# Substitutions in a minibinder against a Chloroflexota transcriptional repressor

The target is a transcriptional repressor, or possibly one domain of it, from unclassified Chloroflexota.

Target sequence: MGQGQETPEDELRSAGLRVTEQRARVLEIIHSRGPHLGAEEIYAAAREDDADVSLATVYRTMRALRRAGLVELRFFGPDHTHEHYEATGGPEHYHFTCKRCGRVSEFETPVIERLREDLARRNRWDIRQAFFSLEGVCADCASGAEG

Starting binder sequence: LSHMTKEQIRKKAKFMKMLFKSLIEEYKQLQKEFAAAKAAGDEKEAAMVEKEIREAVESIRDVKEFIEELERAL

The two are predicted to dock like this:
Amino acid sequence: MGQGQETPEDELRSAGLRVTEQRARVLEIIHSRGPHLGAEEIYAAAREDDADVSLATVYRTMRALRRAGLVELRFFGPDHTHEHYEATGGPEHYHFTCKRCGRVSEFETPVIERLREDLARRNRWDIRQAFFSLEGVCADCASGAEG
Amino acid sequence: LSHMTKEQIRKKAKFMKMLFKSLIEEYKQLQKEFAAAKAAGDEKEAAMVEKEIREAVESIRDVKEFIEELERAL
Repeated sequence: MGQGQETPEDELRSAGLRVTEQRARVLEIIHSRGPHLGAEEIYAAAREDDADVSLATVYRTMRALRRAGLVELRFFGPDHTHEHYEATGGPEHYHFTCKRCGRVSEFETPVIERLREDLARRNRWDIRQAFFSLEGVCADCASGAEG
Repeated sequence: LSHMTKEQIRKKAKFMKMLFKSLIEEYKQLQKEFAAAKAAGDEKEAAMVEKEIREAVESIRDVKEFIEELERAL
């Protein structure tokens, strides 16, 4: 009941886009398919339902959503060459990348949120964004013996 | 760009060229929608479409510049 205010239509209006069925579908894909989708993957998913959707529609929708702060563009991988889009407004989460197998694991921690709040208070900073990621060797790669 | 291989750059350039063509087609479609809204006297729709035309032109410009940057790196 209280979630009706977060409709794809409301998000599109806040981003300054005309509401269209194709644009609403793009936003649904970002929300339903989870993080780590690039523009090409979003385009492929949208075409499964509507072969007439264009790459331009996908690109401009995501560009407007990013400018409105409704999605974030993130880069992953050892050299930060893998881009993807994530919806904003979800729980804050961070990433661990295994340098051996390349697996990316998501995690949340109140410790980072408390750190941000403490630093903002102590320094009177307006902290708008924090980047935090870990690289190392995952448990599976580190053990090797757990078969 | 500095940590991409030439093969990664070529692949990205190919994708961006596909996007450029799609943006040009969208721009043409938006011009048609603008004309239709004007003919119907729907001034709110015409203003919204005009804003989208301006944003499409910005996108075309940015994508073209990025394609040129990628090609210089080859």

All structures here, and all gains, losses and ties, come from computation rather than measurement.

## M18L/S22V/M48Q/E52Y

The predicted verdict on M18L/S22V/M48Q/E52Y is much weaker binding than the template, the best design so far and here the starting binder. No reliable complex emerges. In the template, binder Ser22 hydrogen-bonds to the backbone of target Ala56, and Glu52 forms salt bridges with target Arg18 and Arg23. Valine lacks the hydroxyl and tyrosine the charge, so either could be costly. Binder Met48, against target Arg18, and Met18, grazing target Leu55, change too.

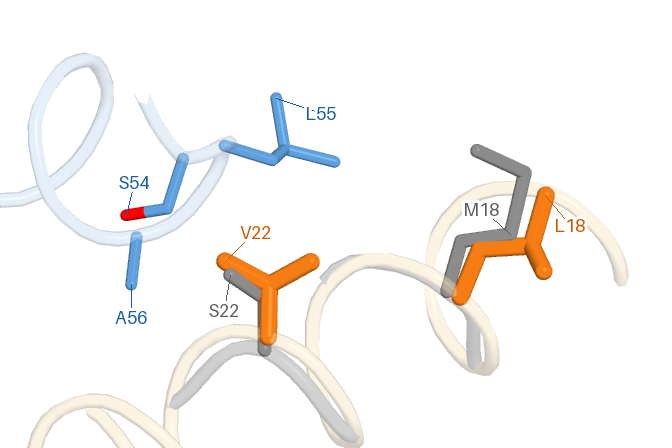
S22V and M18L are overlaid on the template's pose near target Ser54, Leu55 and Ala56, with old side chains gray, new ones orange and target residues blue. The close-ups each come from a single predicted structure, whose polar contacts are dashed; the description keeps to bonds found in a majority of the models.

## L19R/L30V/E55V/D62K

The L19R/L30V/E55V/D62K change seems to hurt predicted binding badly, leaving the pose uncertain. Binder Leu19 normally rests on target Leu55 and Tyr59, a greasy patch likely to suit arginine poorly. The mutant also gives up the acids that pair with target Arg60 and Arg63, while binder Leu30 had little contact to lose.

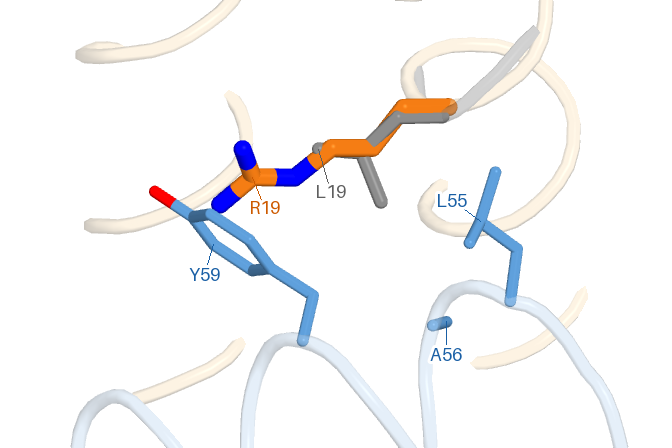
L19R is overlaid on the template's pose beside target Leu55, Ala56 and Tyr59.

## E33G/D62G

The computed affinity conferred by E33G/D62G trails that of the template. Binder Glu33 loses its salt bridge to target Arg18, and Asp62 its bridge to target Arg63. The glycines make no lasting contact and may also loosen the helices.

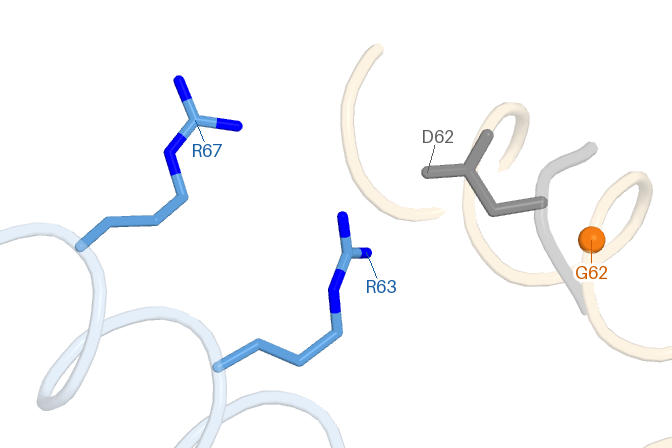
D62G is shown with target Arg63 and Arg67.

## L19K/L23E/E26Y

The predicted verdict on L19K/L23E/E26Y is sharply reduced binding, with no dependable pose. Charges replace binder Leu19 and Leu23, which cover target Leu55, Tyr59, Ala56 and Arg60, and burying those charges is probably expensive. E26Y also removes a salt bridge to target Arg60.

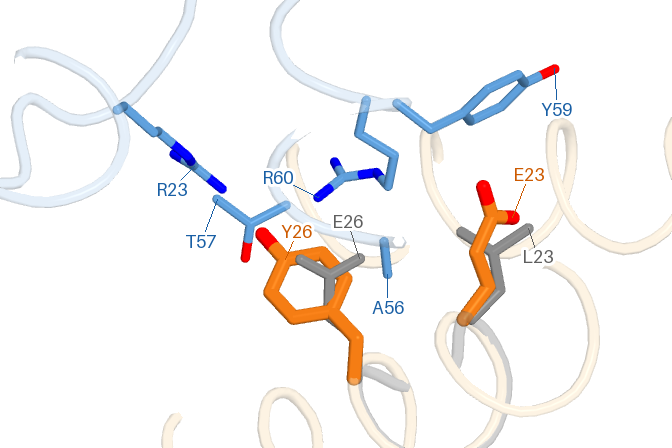
E26Y and L23E are overlaid on the template's pose near target Arg23, Ala56, Thr57, Tyr59 and Arg60.

## K11R/E26N

The K11R/E26N change seems to help predicted binding, and this mutant becomes the template. Like the glutamate before it, binder Asn26 lies against target Ala56, but it meets target Arg60 through a hydrogen bond instead of a salt bridge. Binder Ser59 also gains packing on target Arg63. Position 11 has no steady contact either way, so the shorter amide at 26 is the likelier cause, though it is not tested alone.

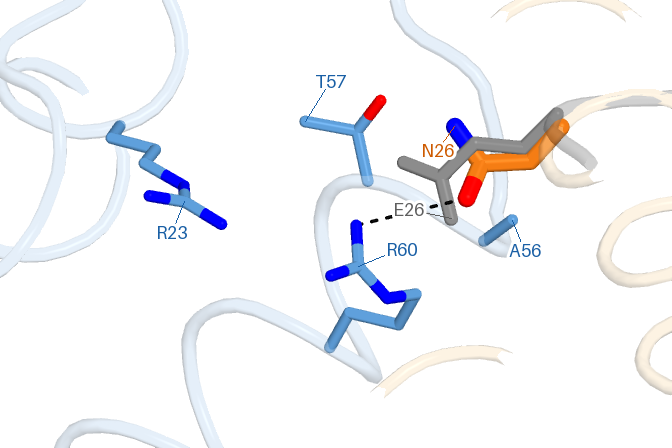
E26N is shown with target Arg23, Ala56, Thr57 and Arg60.

## K32R/E52D/S59F

The modelled affinity conferred by K32R/E52D/S59F exceeds that of the template, and all three substitutions carry forward. Binder Asp52 keeps the salt bridges to target Arg18 and Arg23 and adds one to Arg60. Binder Phe59 lies across target Tyr59, Arg60 and Arg63, where serine reached only Tyr59 and Arg63. A flat ring suits both tyrosine and the faces of arginines, so either substitution may contribute. Binder Arg32 stays clear of the target.

Elsewhere, binder Phe15 picks up target Tyr59 as Leu23 and Val63 leave it, and binder Met48 reaches target Leu17.

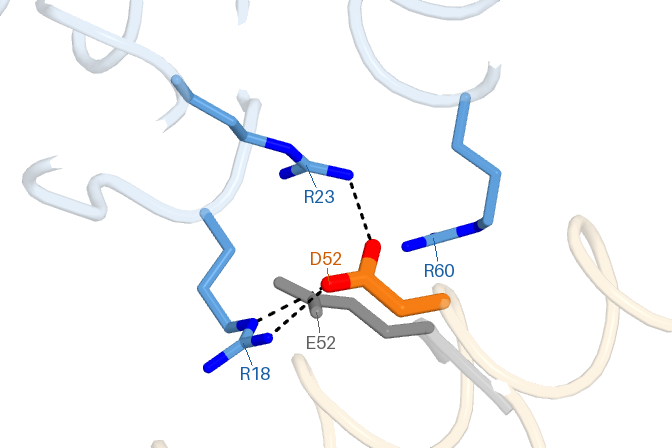
E52D is shown with target Arg18, Arg23 and Arg60.

## A13L/F20Y/K51Q/F59D

The predicted verdict on A13L/F20Y/K51Q/F59D is essentially unchanged binding, so the template stays. Binder Asp59 forms salt bridges with target Arg60, Arg63 and Arg67, but binder Phe15 loses target Tyr59 and Glu58 loses its bridge to target Arg63. These shifts may cancel out. The other new side chains make no steady contact.

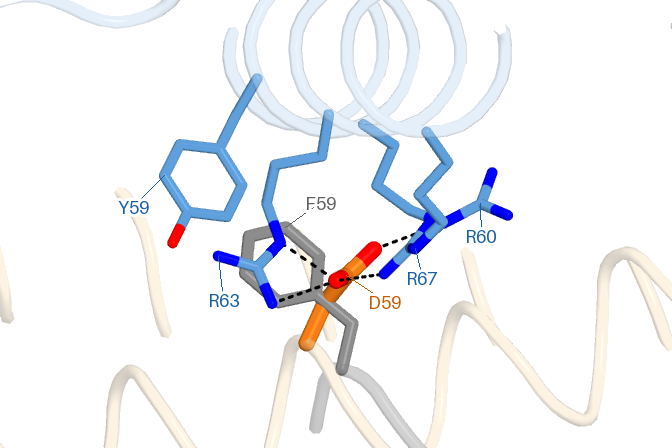
F59D is shown with target Tyr59, Arg60, Arg63 and Arg67.

## H3N/F15M/E58Q/F59I

The H3N/F15M/E58Q/F59I change seems to do heavy damage to predicted binding. Unlike the phenylalanines they replace, neither binder Met15 nor Ile59 reaches target Tyr59, and Met15 also misses target Leu55. Neutral Gln58 gives up the bridges to target Arg63 and Arg67, and H3N removes a marginal contact with target Asp79. Hydrophobic cover and charge pairing fall together, and both probably matter.

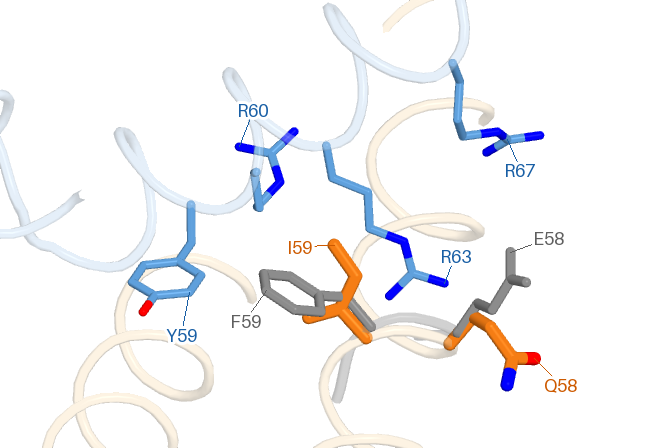
F59I and E58Q are shown with target Tyr59, Arg60, Arg63 and Arg67.

## E45A/F59M

The computed affinity conferred by E45A/F59M falls below that of the template. Binder Ala45 cannot keep the glutamate's salt bridge to target Arg18. Binder Met59 touches the same residues as phenylalanine, so the lost bridge is the visible explanation, although a flexible chain may also pack less well than a ring.

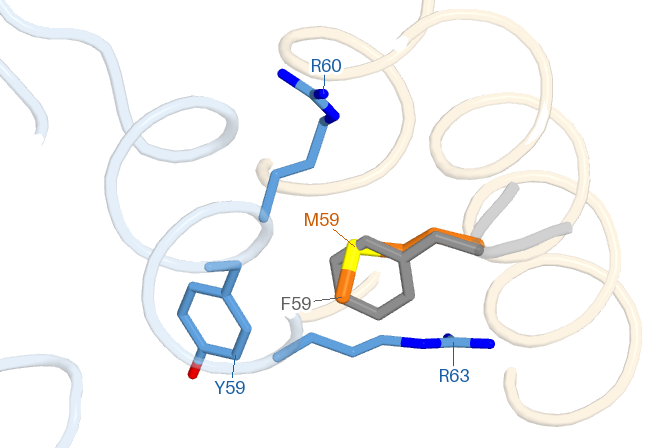
F59M is shown with target Tyr59, Arg60 and Arg63.

## E50R/K51Q

The predicted verdict on E50R/K51Q is much the same binding, and the template is kept. Binder position 50 has no steady contact with either charge, and K51Q removes only a glancing touch on target Gly16.

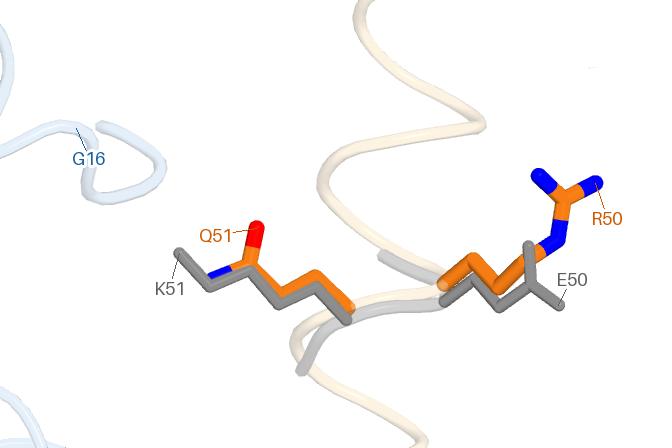
K51Q and E50R are shown with target Gly16.

## K51Q/A56S/V57I

The K51Q/A56S/V57I change seems to do little to predicted binding and is not adopted. Binder Ser56 only brushes target Arg60, where alanine packed, while binder Asp52 gains packing on target Arg18. Neither Gln51 nor Ile57 of the binder holds a contact.

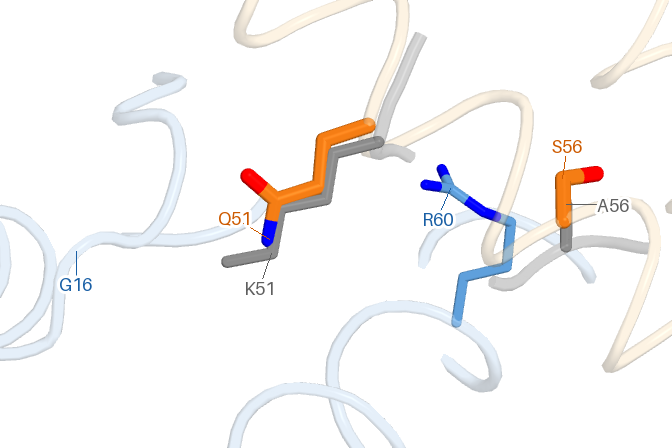
A56S and K51Q are shown with target Gly16 and Arg60.

## F15Y/L19T/M48I/D52Y

The modelled affinity conferred by F15Y/L19T/M48I/D52Y lags far behind that of the template, and no convincing pose is found. D52Y removes the acid shared by target Arg18, Arg23 and Arg60, and M48I alters the side chain against target Leu17 and Arg18. F15Y and L19T add hydroxyls over target Leu55 and Tyr59. Any of these could disrupt docking.

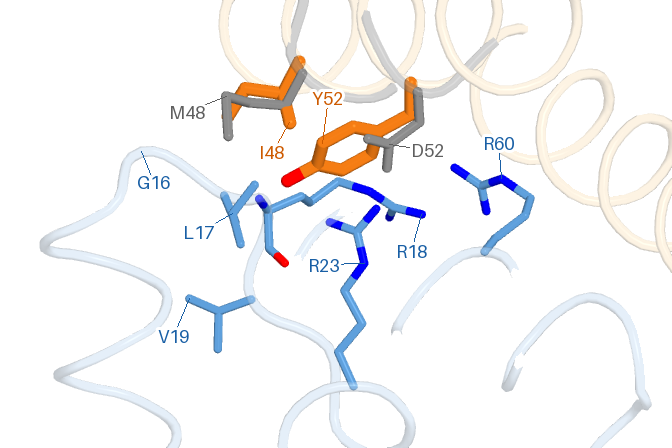
D52Y and M48I are overlaid on the template's pose near target Gly16, Leu17, Arg18, Val19, Arg23 and Arg60.

## L30R/E58N/F59D

The predicted verdict on L30R/E58N/F59D is reduced binding. Binder Arg30 sits close to target Arg18 and Arg60, which probably repel it, and Asn58 drops the bridges to target Arg63 and Arg67. New bridges, from binder Asp59 to target Arg60 and Arg63 and from binder Glu55 to target Arg67, apparently do not compensate.

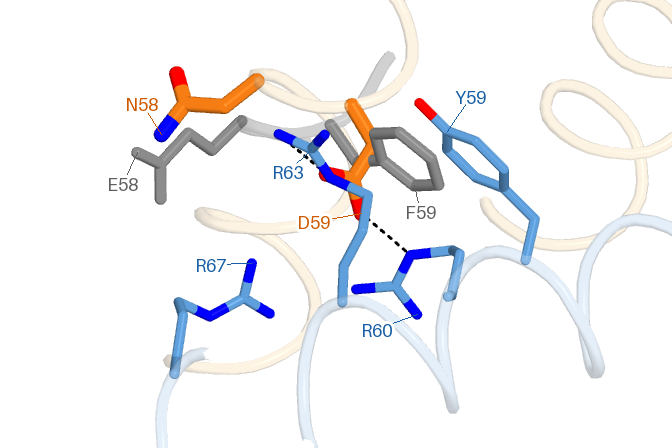
F59D and E58N are shown with target Tyr59, Arg60, Arg63 and Arg67.

## K44Y/E50R/F59Y/E65A

The K44Y/E50R/F59Y/E65A change seems to improve predicted binding, making this mutant the template. Binder Tyr59 keeps a ring against target Tyr59, Arg60 and Arg63, while the other substitutions make no steady contact. Binder Lys51 gains a hydrogen bond to the backbone of target Gly16, Asp52 now packs against target Arg18, and Phe15 leaves target Glu40. The contacts do not reveal which substitution is responsible.

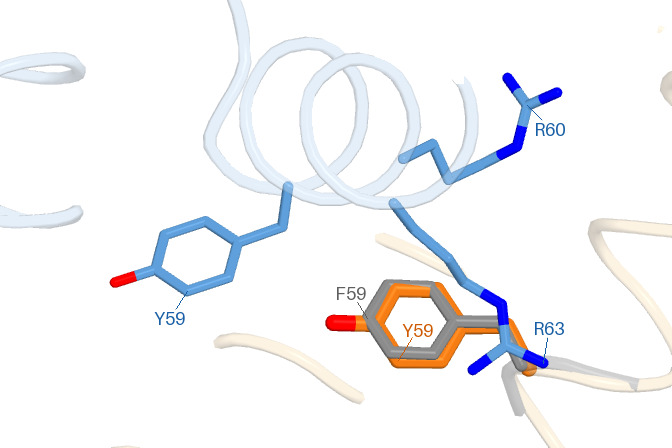
F59Y is shown with target Tyr59, Arg60 and Arg63.

## L23H/E33L

The computed affinity conferred by L23H/E33L is far below that of the template, with no trustworthy pose. A polar ring replaces binder Leu23 against target Ala56 and Arg60, and leucine cannot supply binder Glu33's bridge to target Arg18. The earlier mutant containing E33G still docked, which casts some suspicion on the histidine.

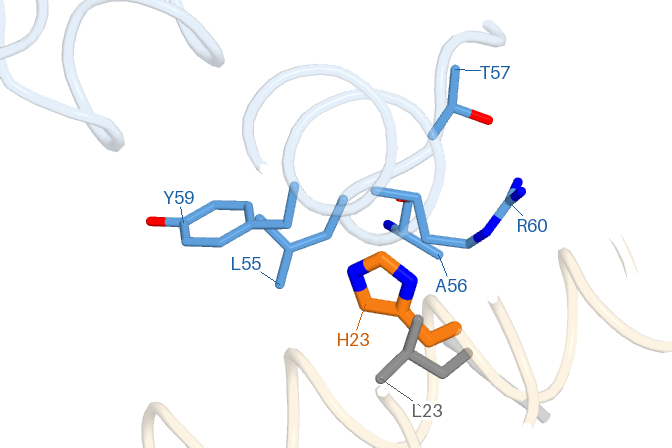
L23H is overlaid on the template's pose near target Leu55, Ala56, Thr57, Tyr59 and Arg60.

## L19M/S22Q/E33K/E55D

The predicted verdict on L19M/S22Q/E33K/E55D is greatly weakened binding, again without a settled pose. Glutamine may be too long to copy binder Ser22's bond to the backbone of target Ala56, and E33K turns a partner of target Arg18 into a like charge. L19M reshapes the contact with target Leu55 and Tyr59, while binder Glu55 was only marginally engaged.

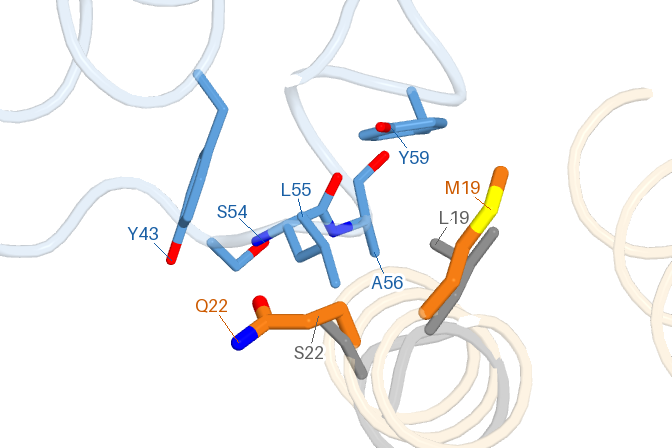
L19M and S22Q are overlaid on the template's pose near target Tyr43, Ser54, Leu55, Ala56 and Tyr59.

## E7A/F20Y/Y59D

The E7A/F20Y/Y59D change seems to hurt predicted binding. Binder Asp59 bridges to target Arg60, Arg63 and Arg67, but binder Phe15 slips off target Tyr59 and Lys51 loses its bond to target Gly16. Binder positions 7 and 20 stay off the interface, so losing the ring is the likeliest cause. Across its mutants, Asp59 at best accompanies a tie despite its added salt bridges.

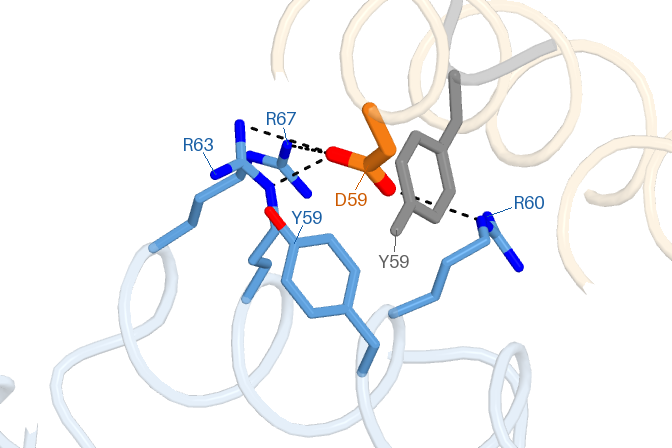
Y59D is shown with target Tyr59, Arg60, Arg63 and Arg67.

## Final design and what the target wants

The best design carries K11R/E26N/K32R/K44Y/E50R/E52D/S59Y/E65A. It has a confidently modelled interface and is predicted to bind far better than the starting binder.

Final binder sequence: LSHMTKEQIRRKAKFMKMLFKSLIENYKQLQREFAAAKAAGDEYEAAMVRKDIREAVEYIRDVKAFIEELERAL

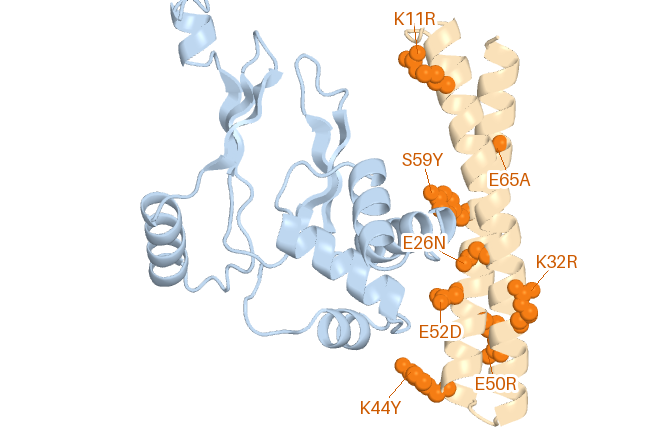
The final complex is shown with the target pale blue, the binder pale orange and side chains that differ from the start as orange spheres.

Substitutions always come in groups here, so preferences at single positions are inferences. On the binder's first helix, the predictions favor hydrophobic Phe15, Leu19 and Leu23 over target Leu55, Ala56, Tyr59 and Arg60. They also favor small polar side chains alongside: Ser22 for the backbone of target Ala56 and Asn26 for target Arg60.

The target's arginines call for well-placed acids on the binder: Asp52 among target Arg18, Arg23 and Arg60, Glu33 and Glu45 at target Arg18, Glu58 at target Arg63 and Arg67, and Asp62 at target Arg63. At binder position 59, however, the best designs have an aromatic ring, which lies across target Tyr59, Arg60 and Arg63.

The predictions argue against charged or polar replacements for binder Leu19 and Leu23, larger side chains at 22, removal of those acids, and positive charge next to the target's arginines.